Side-chain choices in a minibinder against a Paenibacillus protein

The starting design is an 85-residue minibinder that rests its third and fourth helices against a plasmid stabilization system protein from Paenibacillus.

Target sequence: MQVVWTKSAAQSFSKIESIHFSPQETAEYKLKLFMRIEEKVIRSGKLFPSRTYKDTYYIRIDRYIVSYEPSEDGSTYIITAFKHGRQASKF

Starting design: SEEEFRQAGAAVEEIAGNLLRGNFDEARRLARRFERRFPRFGSTSVLLAVAIDVAASRPEDRAAIDFVVRLVRRRFREEEAVLRQ

Predicted complex (target, then binder):
């Protein structure tokens, strides 16, 4: 099972910043987070489906929500969105 | 297409070469270009950005730079294989 990202999800992940950490600390966190996301997507699979979208699944990791869909042939999970909890607030 | 895959692979190798030579600003410029030119390679684009930031933060740590270059190369091959299906 493989994991890939859409351009939109990748751009959202790249925008992670921290005012509390050095650039080195932020870069190392983002590398670890990237690997943890892909691992958790594979481990979670189809266990947590969206209530809204068919064939879409969600995980939470740290303060982030990651959505993904299986490919047509079932060999791949495609990460379609990456959102910070702050960005998920719609008021 | 086969031409897009070949061009994307060449771009990854150019970025990797710049990382190995310590040319981090050039690697960043090329990675931004990669993202624009090859939007289907989202996973590779994410990892490129992260890898360059790690390498730039540890410019004299050869093992760290070698490690992130290997990750980028591996990720590109995996994503290429998925996209060919």
């Amino acid at each position: 099972m493989q994991v890939v990202w859409t351009k939109s999800a990748a751009q959202s992940f790249s925008k992670i910043e921290s005012i509390h950490f050095s650039p080195q600390e932020t870069a190392e966190y983002k590398l670890k987070l990237f690997m943890r996301i892909e691992e958790k997507v594979i481990r979670s699979g189809k266990l947590f489906p969206s209530r809204t979208y068919k064939d879409t699944y969600y995980i939470r990791i740290d303060r982030y929500i990651v959505s993904y869909e299986p490919s047509e042939d079932g060999s791949t999970y495609i990460i379609t969105a990456f959102k910070h909890g702050r960005q998920a607030s719609k008021f | 297409s086969e031409e897009e895959f070949r061009q994307a692979g060449a771009a990854v190798e150019e970025i990797a070469g710049n990382l190995l030579r310590g040319n981090f600003d050039e690697a960043r410029r090329l990675a931004r270009r990669f993202e624009r030119r090859f939007p289907r390679f989202g996973s590779t684009s994410v990892l490129l950005a992260v890898a360059i930031d790690v390498a730039a933060s540890r410019p004299e740590d050869r093992a760290a730079i070698d490690f992130v270059v290997r990750l980028v190369r591996r990720r590109f091959r995996e994503e290429e294989a998925v996209l060919r299906q």

Binder helix 3 lies along a largely hydrophobic patch that includes target Trp5, Phe13, Leu31 and Phe34, while helix 4 follows the target strand around Val3. Every structure and binding effect described here is computed, not measured. Each variant carries binder mutations made on the working design, the best so far, and is compared with it.

Q: Loop residue Pro39 grazes target Lys7, and Val82 in helix 4 rests on target Gln2, Val4 and Thr76. Is Pro39→Asp with Val82→Thr a help, a hindrance or neither?

A: Neither, by prediction, so the starting design stays. Asp39 makes no lasting contact, Thr82 keeps only Gln2, and binder Val50 gains target Phe13. The packing lost at position 82 seems dispensable.

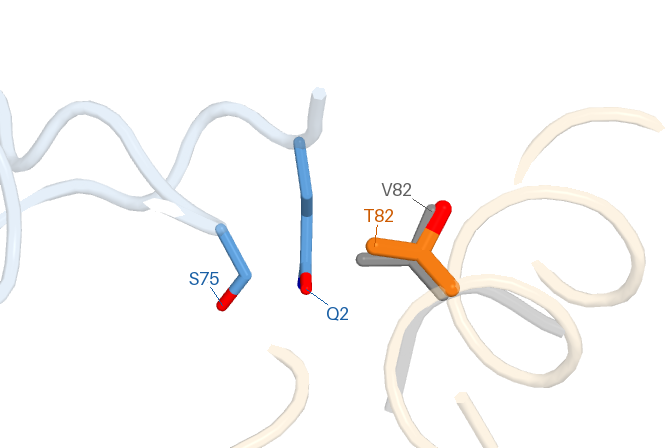
Val82→Thr near target Gln2 and Ser75, with the old binder overlaid on the new pose (old side chain gray, new orange, target residues blue). Throughout, dashed lines are the polar contacts of just the one model drawn; the discussion ignores those that don't recur across predictions.

Q: Val46 in helix 3 sits among target Trp5, Ala10, Phe13 and Phe34, and Glu79 in helix 4 touches target Val4. What is the binding consequence of Val46→Tyr with Glu79→Phe?

A: Greatly reduced predicted binding. No reliable pose emerges. Tyrosine may be too large for this pocket, though either mutation could be responsible.

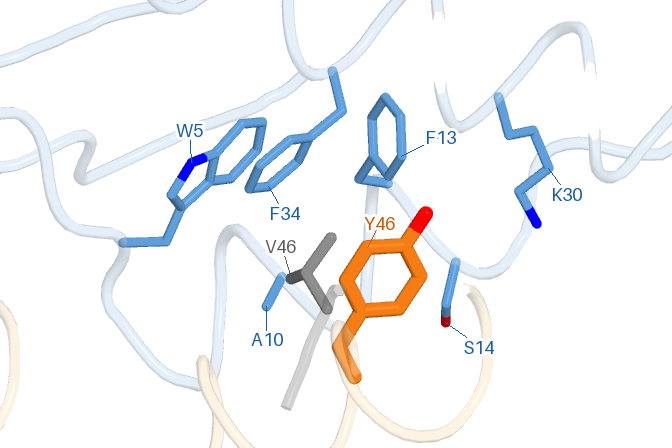
Val46→Tyr with target Trp5, Ala10, Phe13 and Phe34.

Q: Glu35 in helix 2 brushes target Gln11, and Val50 in helix 3 leans on target Lys30 and Leu31. Is binding enhanced by Glu35→Thr with Val50→Phe?

A: No, it is predicted to diminish. The binder's placement becomes uncertain, so crowding by the new ring is only a possible explanation.

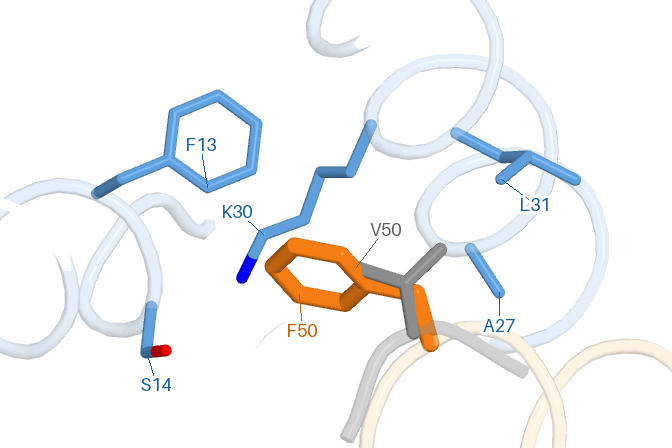
Val50→Phe with target Phe13, Lys30 and Leu31.

Q: Val46 occupies the target's aromatic pocket. If Val46→Lys alone were adopted, would it be worth keeping?

A: No, predicted binding declines sharply. There is no trustworthy pose to inspect, but burying a charge among hydrophobic rings is probably costly.

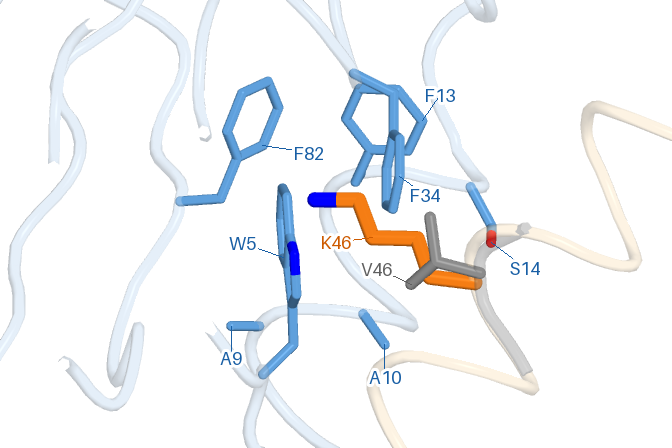
Val46→Lys overlaid on the earlier design's pose, with target Trp5, Phe13 and Phe34.

Q: Arg36 in helix 2 has no stable target contact, and Gly42 in helix 3 skims target Trp5 and Ala10. Is there any reason to worry about Arg36→Gln with Gly42→Val?

A: No, the pair is predicted to enhance binding, and this becomes the working design. Val42 packs against target Trp5 and Lys7, although binder Glu79 leaves target Val4. Gln36 makes no lasting contact, so valine's added surface is the likelier cause, but neither mutation is tested alone.

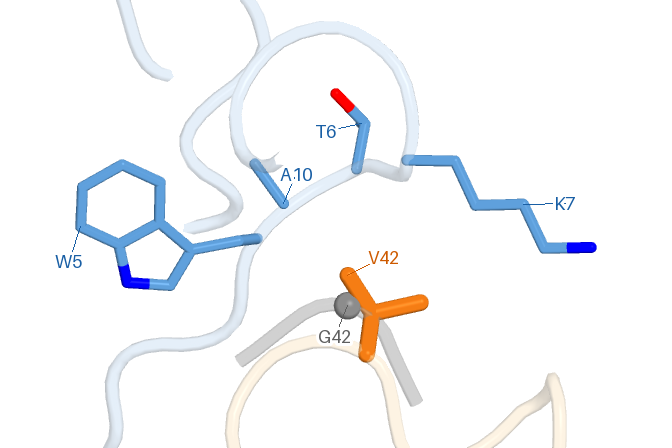
Gly42→Val with target Trp5, Lys7 and Ala10.

Q: In helix 4, Val68 grazes target Leu31, while Arg75 hydrogen-bonds to the target's Val3 backbone and forms a salt bridge with its Glu38. What is the verdict on Val68→Ala with Arg75→Glu?

A: A large predicted hindrance. Ala68 still grazes Leu31, but Glu75 loses both polar links and lies against target Phe34, which binder Val46 no longer touches. Binder Glu75 and Glu78 both sit near target Glu38, suggesting that repulsion replaces attraction.

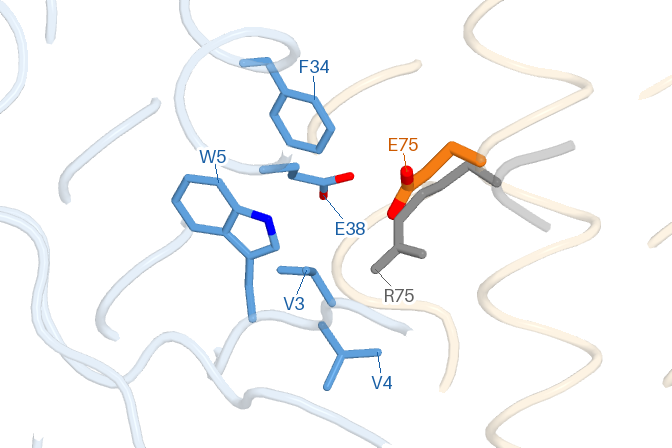
Arg75→Glu with target Val3, Phe34 and Glu38.

Q: Val50 contacts target Lys30 and Leu31. How would you summarise the effect of Val50→Gln?

A: Reduced predicted binding. Gln50 keeps those neighbours and adds target Phe13, but its polar amide probably suits these oily surroundings poorly. More contact need not mean a better fit.

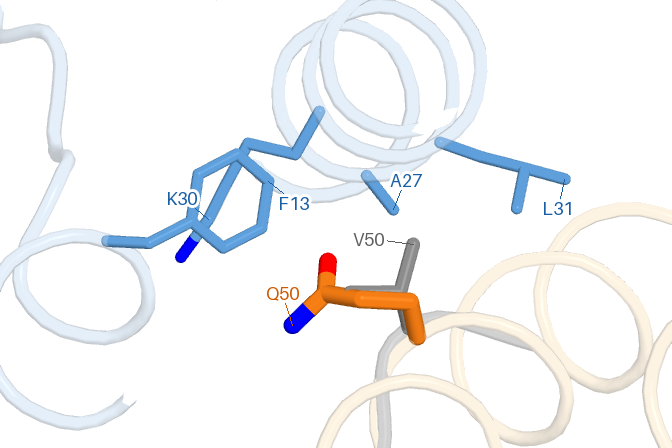
Val50→Gln with target Phe13, Lys30 and Leu31.

Q: In the working design, Val46 touches target Ala10, Phe13 and Phe34. Does Val46→Leu enhance binding?

A: Yes, predicted binding is greatly enhanced, and the mutation is carried forward. Leu46 holds those contacts and also reaches target Trp5. It seems to fill the pocket better than valine, without tyrosine's bulk or lysine's charge.

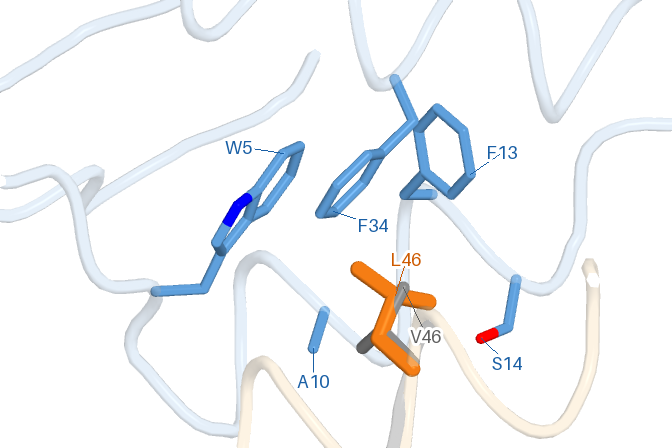
Val46→Leu with target Trp5, Ala10, Phe13 and Phe34.

Q: Val50 still rests on target Lys30 and Leu31, and Arg75 links to target Val3 and Glu38. Would Val50→Ile with Arg75→Lys be worth keeping?

A: Yes, predicted binding improves, and both join the working design. Ile50 meets target Phe13, Leu31 and Phe34, while Lys75 preserves the backbone hydrogen bond and salt bridge. A modestly larger aliphatic group plausibly suits position 50, though the credit cannot be divided.

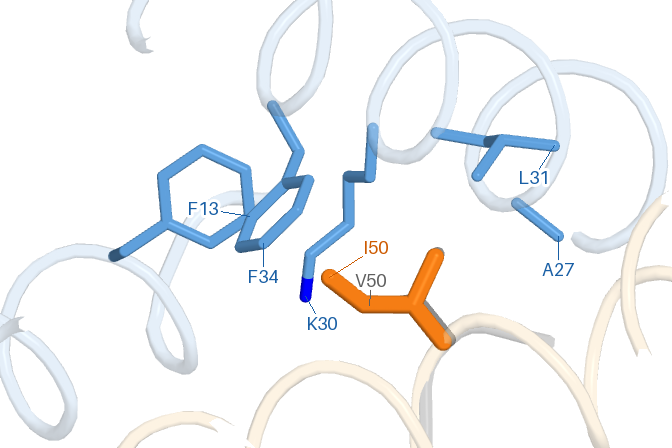
Val50→Ile with target Phe13, Leu31 and Phe34.

Q: Ser43 in helix 3 hydrogen-bonds to the backbone of target Trp5, and the terminal Gln85 to target Asp73 and Ser75. Is Ser43→Tyr with Gln85→Arg any cause for concern?

A: Yes, binding is predicted to worsen greatly. Tyr43 contacts target Val4, Trp5 and Phe34 and hydrogen-bonds to target Glu38, while Arg85 forms a salt bridge with Asp73 and keeps Ser75. However, binder positions 43 and 75 lose their bonds to the target backbone, and binder Val82 loses packing. The ring may wedge the binder away from the strand.

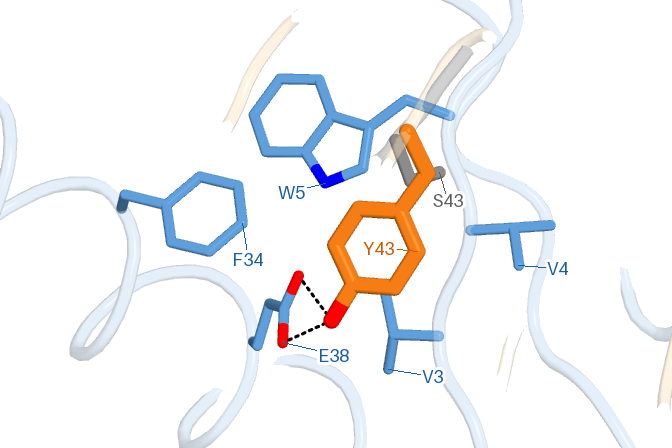
Ser43→Tyr with target Val4, Trp5, Phe34 and Glu38.

Q: Ser57, at the end of helix 3, touches target Gln24. Does Ser57→Ala help, hinder or do neither?

A: Neither, really, in the prediction, and it is not kept. Ala57 touches Gln24 too, suggesting that the hydroxyl contributes little.

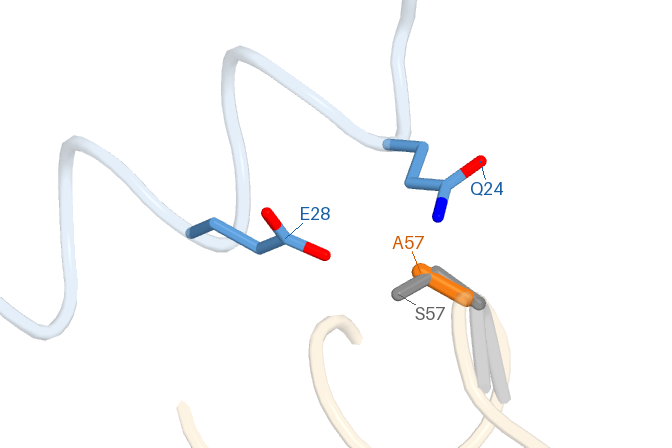
Ser57→Ala with target Gln24 and Glu28.

Q: Ser43 bonds to the target's Trp5 backbone, and Asp53, also in helix 3, just reaches target Ala27. What does Ser43→Thr with Asp53→Ala do to binding?

A: Predicted binding is about the same, so the working design stays. Thr43 retains the bond and adds packing against target Val4, Trp5 and Phe34, while Ala53 remains marginal. Threonine's hydroxyl apparently stands in for serine's.

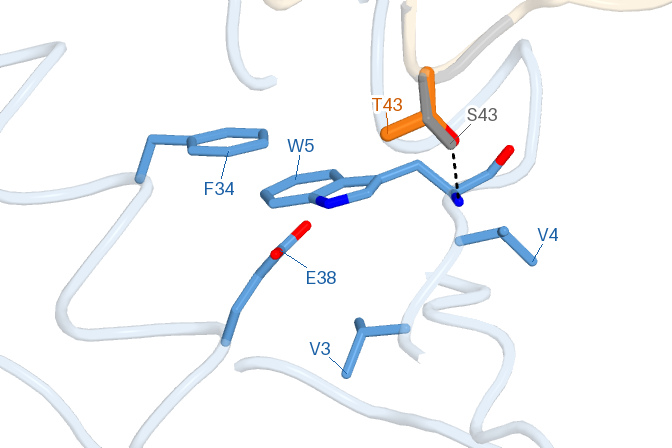
Ser43→Thr with target Val4, Trp5 and Phe34.

Q: Val54 in helix 3 lies against target Ala27 and Leu31. Is binding enhanced by Val54→Ile?

A: No, predicted binding is essentially unaltered, and valine stays. Ile54 adds target Glu28, while binder Val82 loses target Val4. Extra hydrocarbon beside a charged residue may offer little.

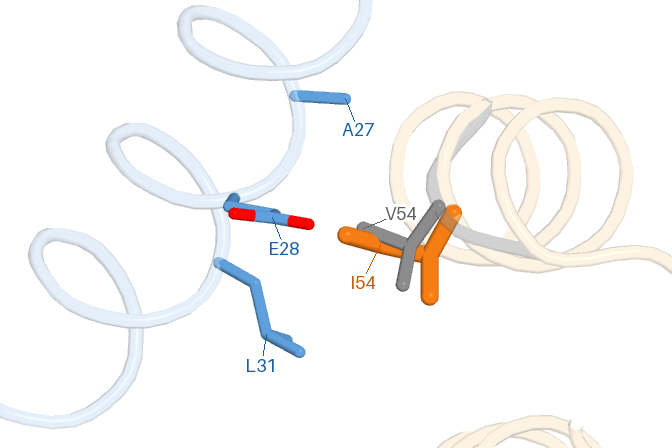
Val54→Ile with target Ala27, Glu28 and Leu31.

Q: Ser43 has the target's Trp5 backbone as its partner. If Ser43→Phe were adopted, would it be worth keeping?

A: No, predicted binding declines steeply. Phe43 presses on target Trp5 and Phe34 without the hydrogen bond. Binder Leu46 loses both those residues and binder Leu47 loses Phe34, so despite some new contacts elsewhere, the ring appears to displace useful packing.

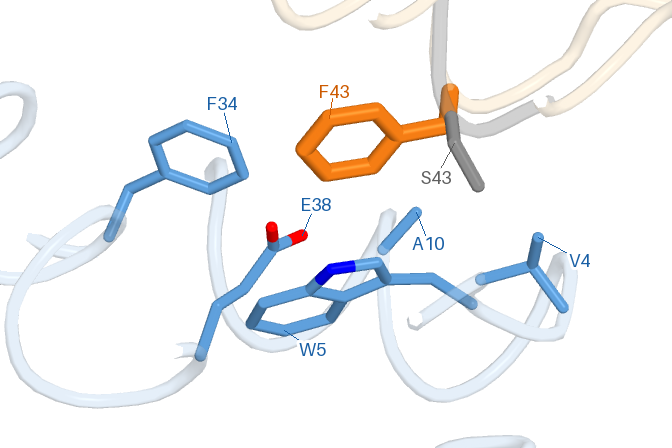
Ser43→Phe with target Trp5 and Phe34.

Q: In helix 3, Val42 now rests on target Lys7, and Leu47 on target Phe34. Is there any reason to worry about Val42→Gly with Leu47→Ile?

A: Yes, binding is predicted to worsen. Ile47 keeps Phe34, but Gly42 only skims target Trp5 and Ala10. This fits the earlier gain with valine at 42, although the change at 47 may contribute.

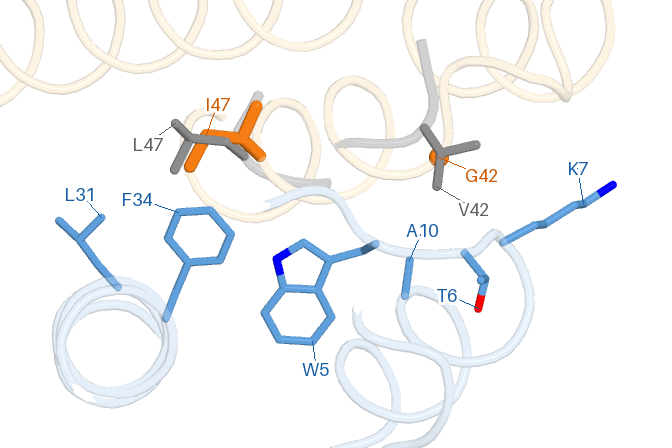
Val42→Gly and Leu47→Ile with target Trp5, Lys7, Ala10 and Phe34.

Q: Ser43 still hydrogen-bonds to target Trp5. What is the verdict on Ser43→Met?

A: A predicted hindrance. Met43 lies against target Val4, Trp5 and Phe34, but its backbone bond is gone, as is the one from binder Lys75 to target Val3. Methionine's flexibility may explain why it costs less than phenylalanine.

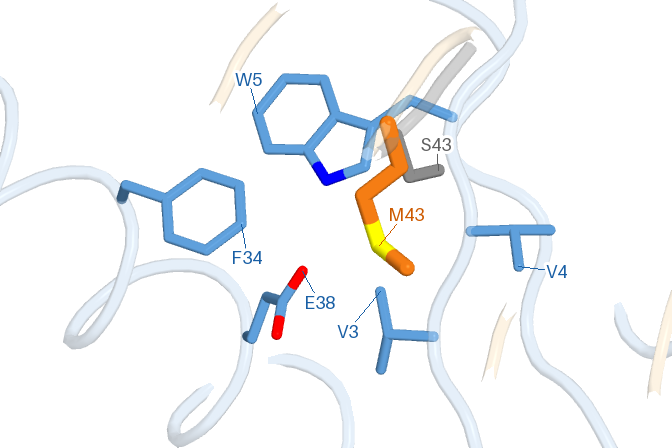
Ser43→Met with target Val3, Val4, Trp5 and Phe34.

The best design overall carries Arg36→Gln, Gly42→Val, Val46→Leu, Val50→Ile and Arg75→Lys. Its predicted binding is far better than the starting design's, and its interface is modelled with confidence.

Final design: SEEEFRQAGAAVEEIAGNLLRGNFDEARRLARRFEQRFPRFVSTSLLLAIAIDVAASRPEDRAAIDFVVRLVRRKFREEEAVLRQ

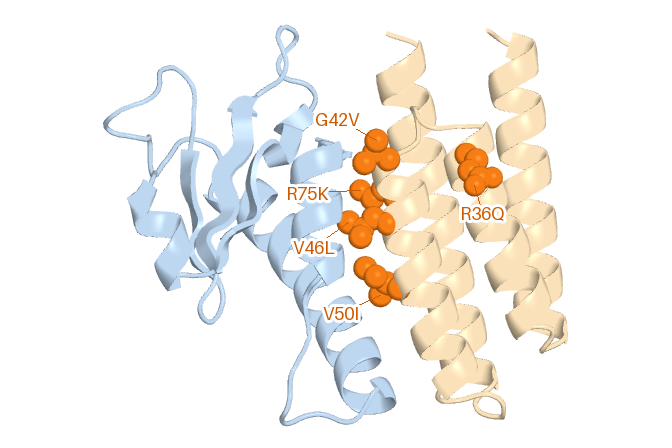
The final complex, with the target pale blue, the binder pale orange and side chains that differ from the start as orange spheres.

Against this target, the predictions favor medium-sized aliphatic side chains on binder helix 3, covering target Trp5, Phe13, Leu31 and Phe34. Leucine at 46 has the clearest support, while valine at 42 and isoleucine at 50 are supported by paired mutations. They also favor a small hydroxyl residue at 43, serine or threonine, to bond with the target's Trp5 backbone, and lysine or arginine at 75 to link target Val3 and Glu38. Conservative changes at binder positions 54, 57 and 82 matter little.

The predictions count against bulky residues at 43, lysine at 46 and glutamine at 50. On the less direct evidence of paired mutations, they also favor avoiding aromatic rings at 46 and 50, glycine at 42 and a negative charge at 75.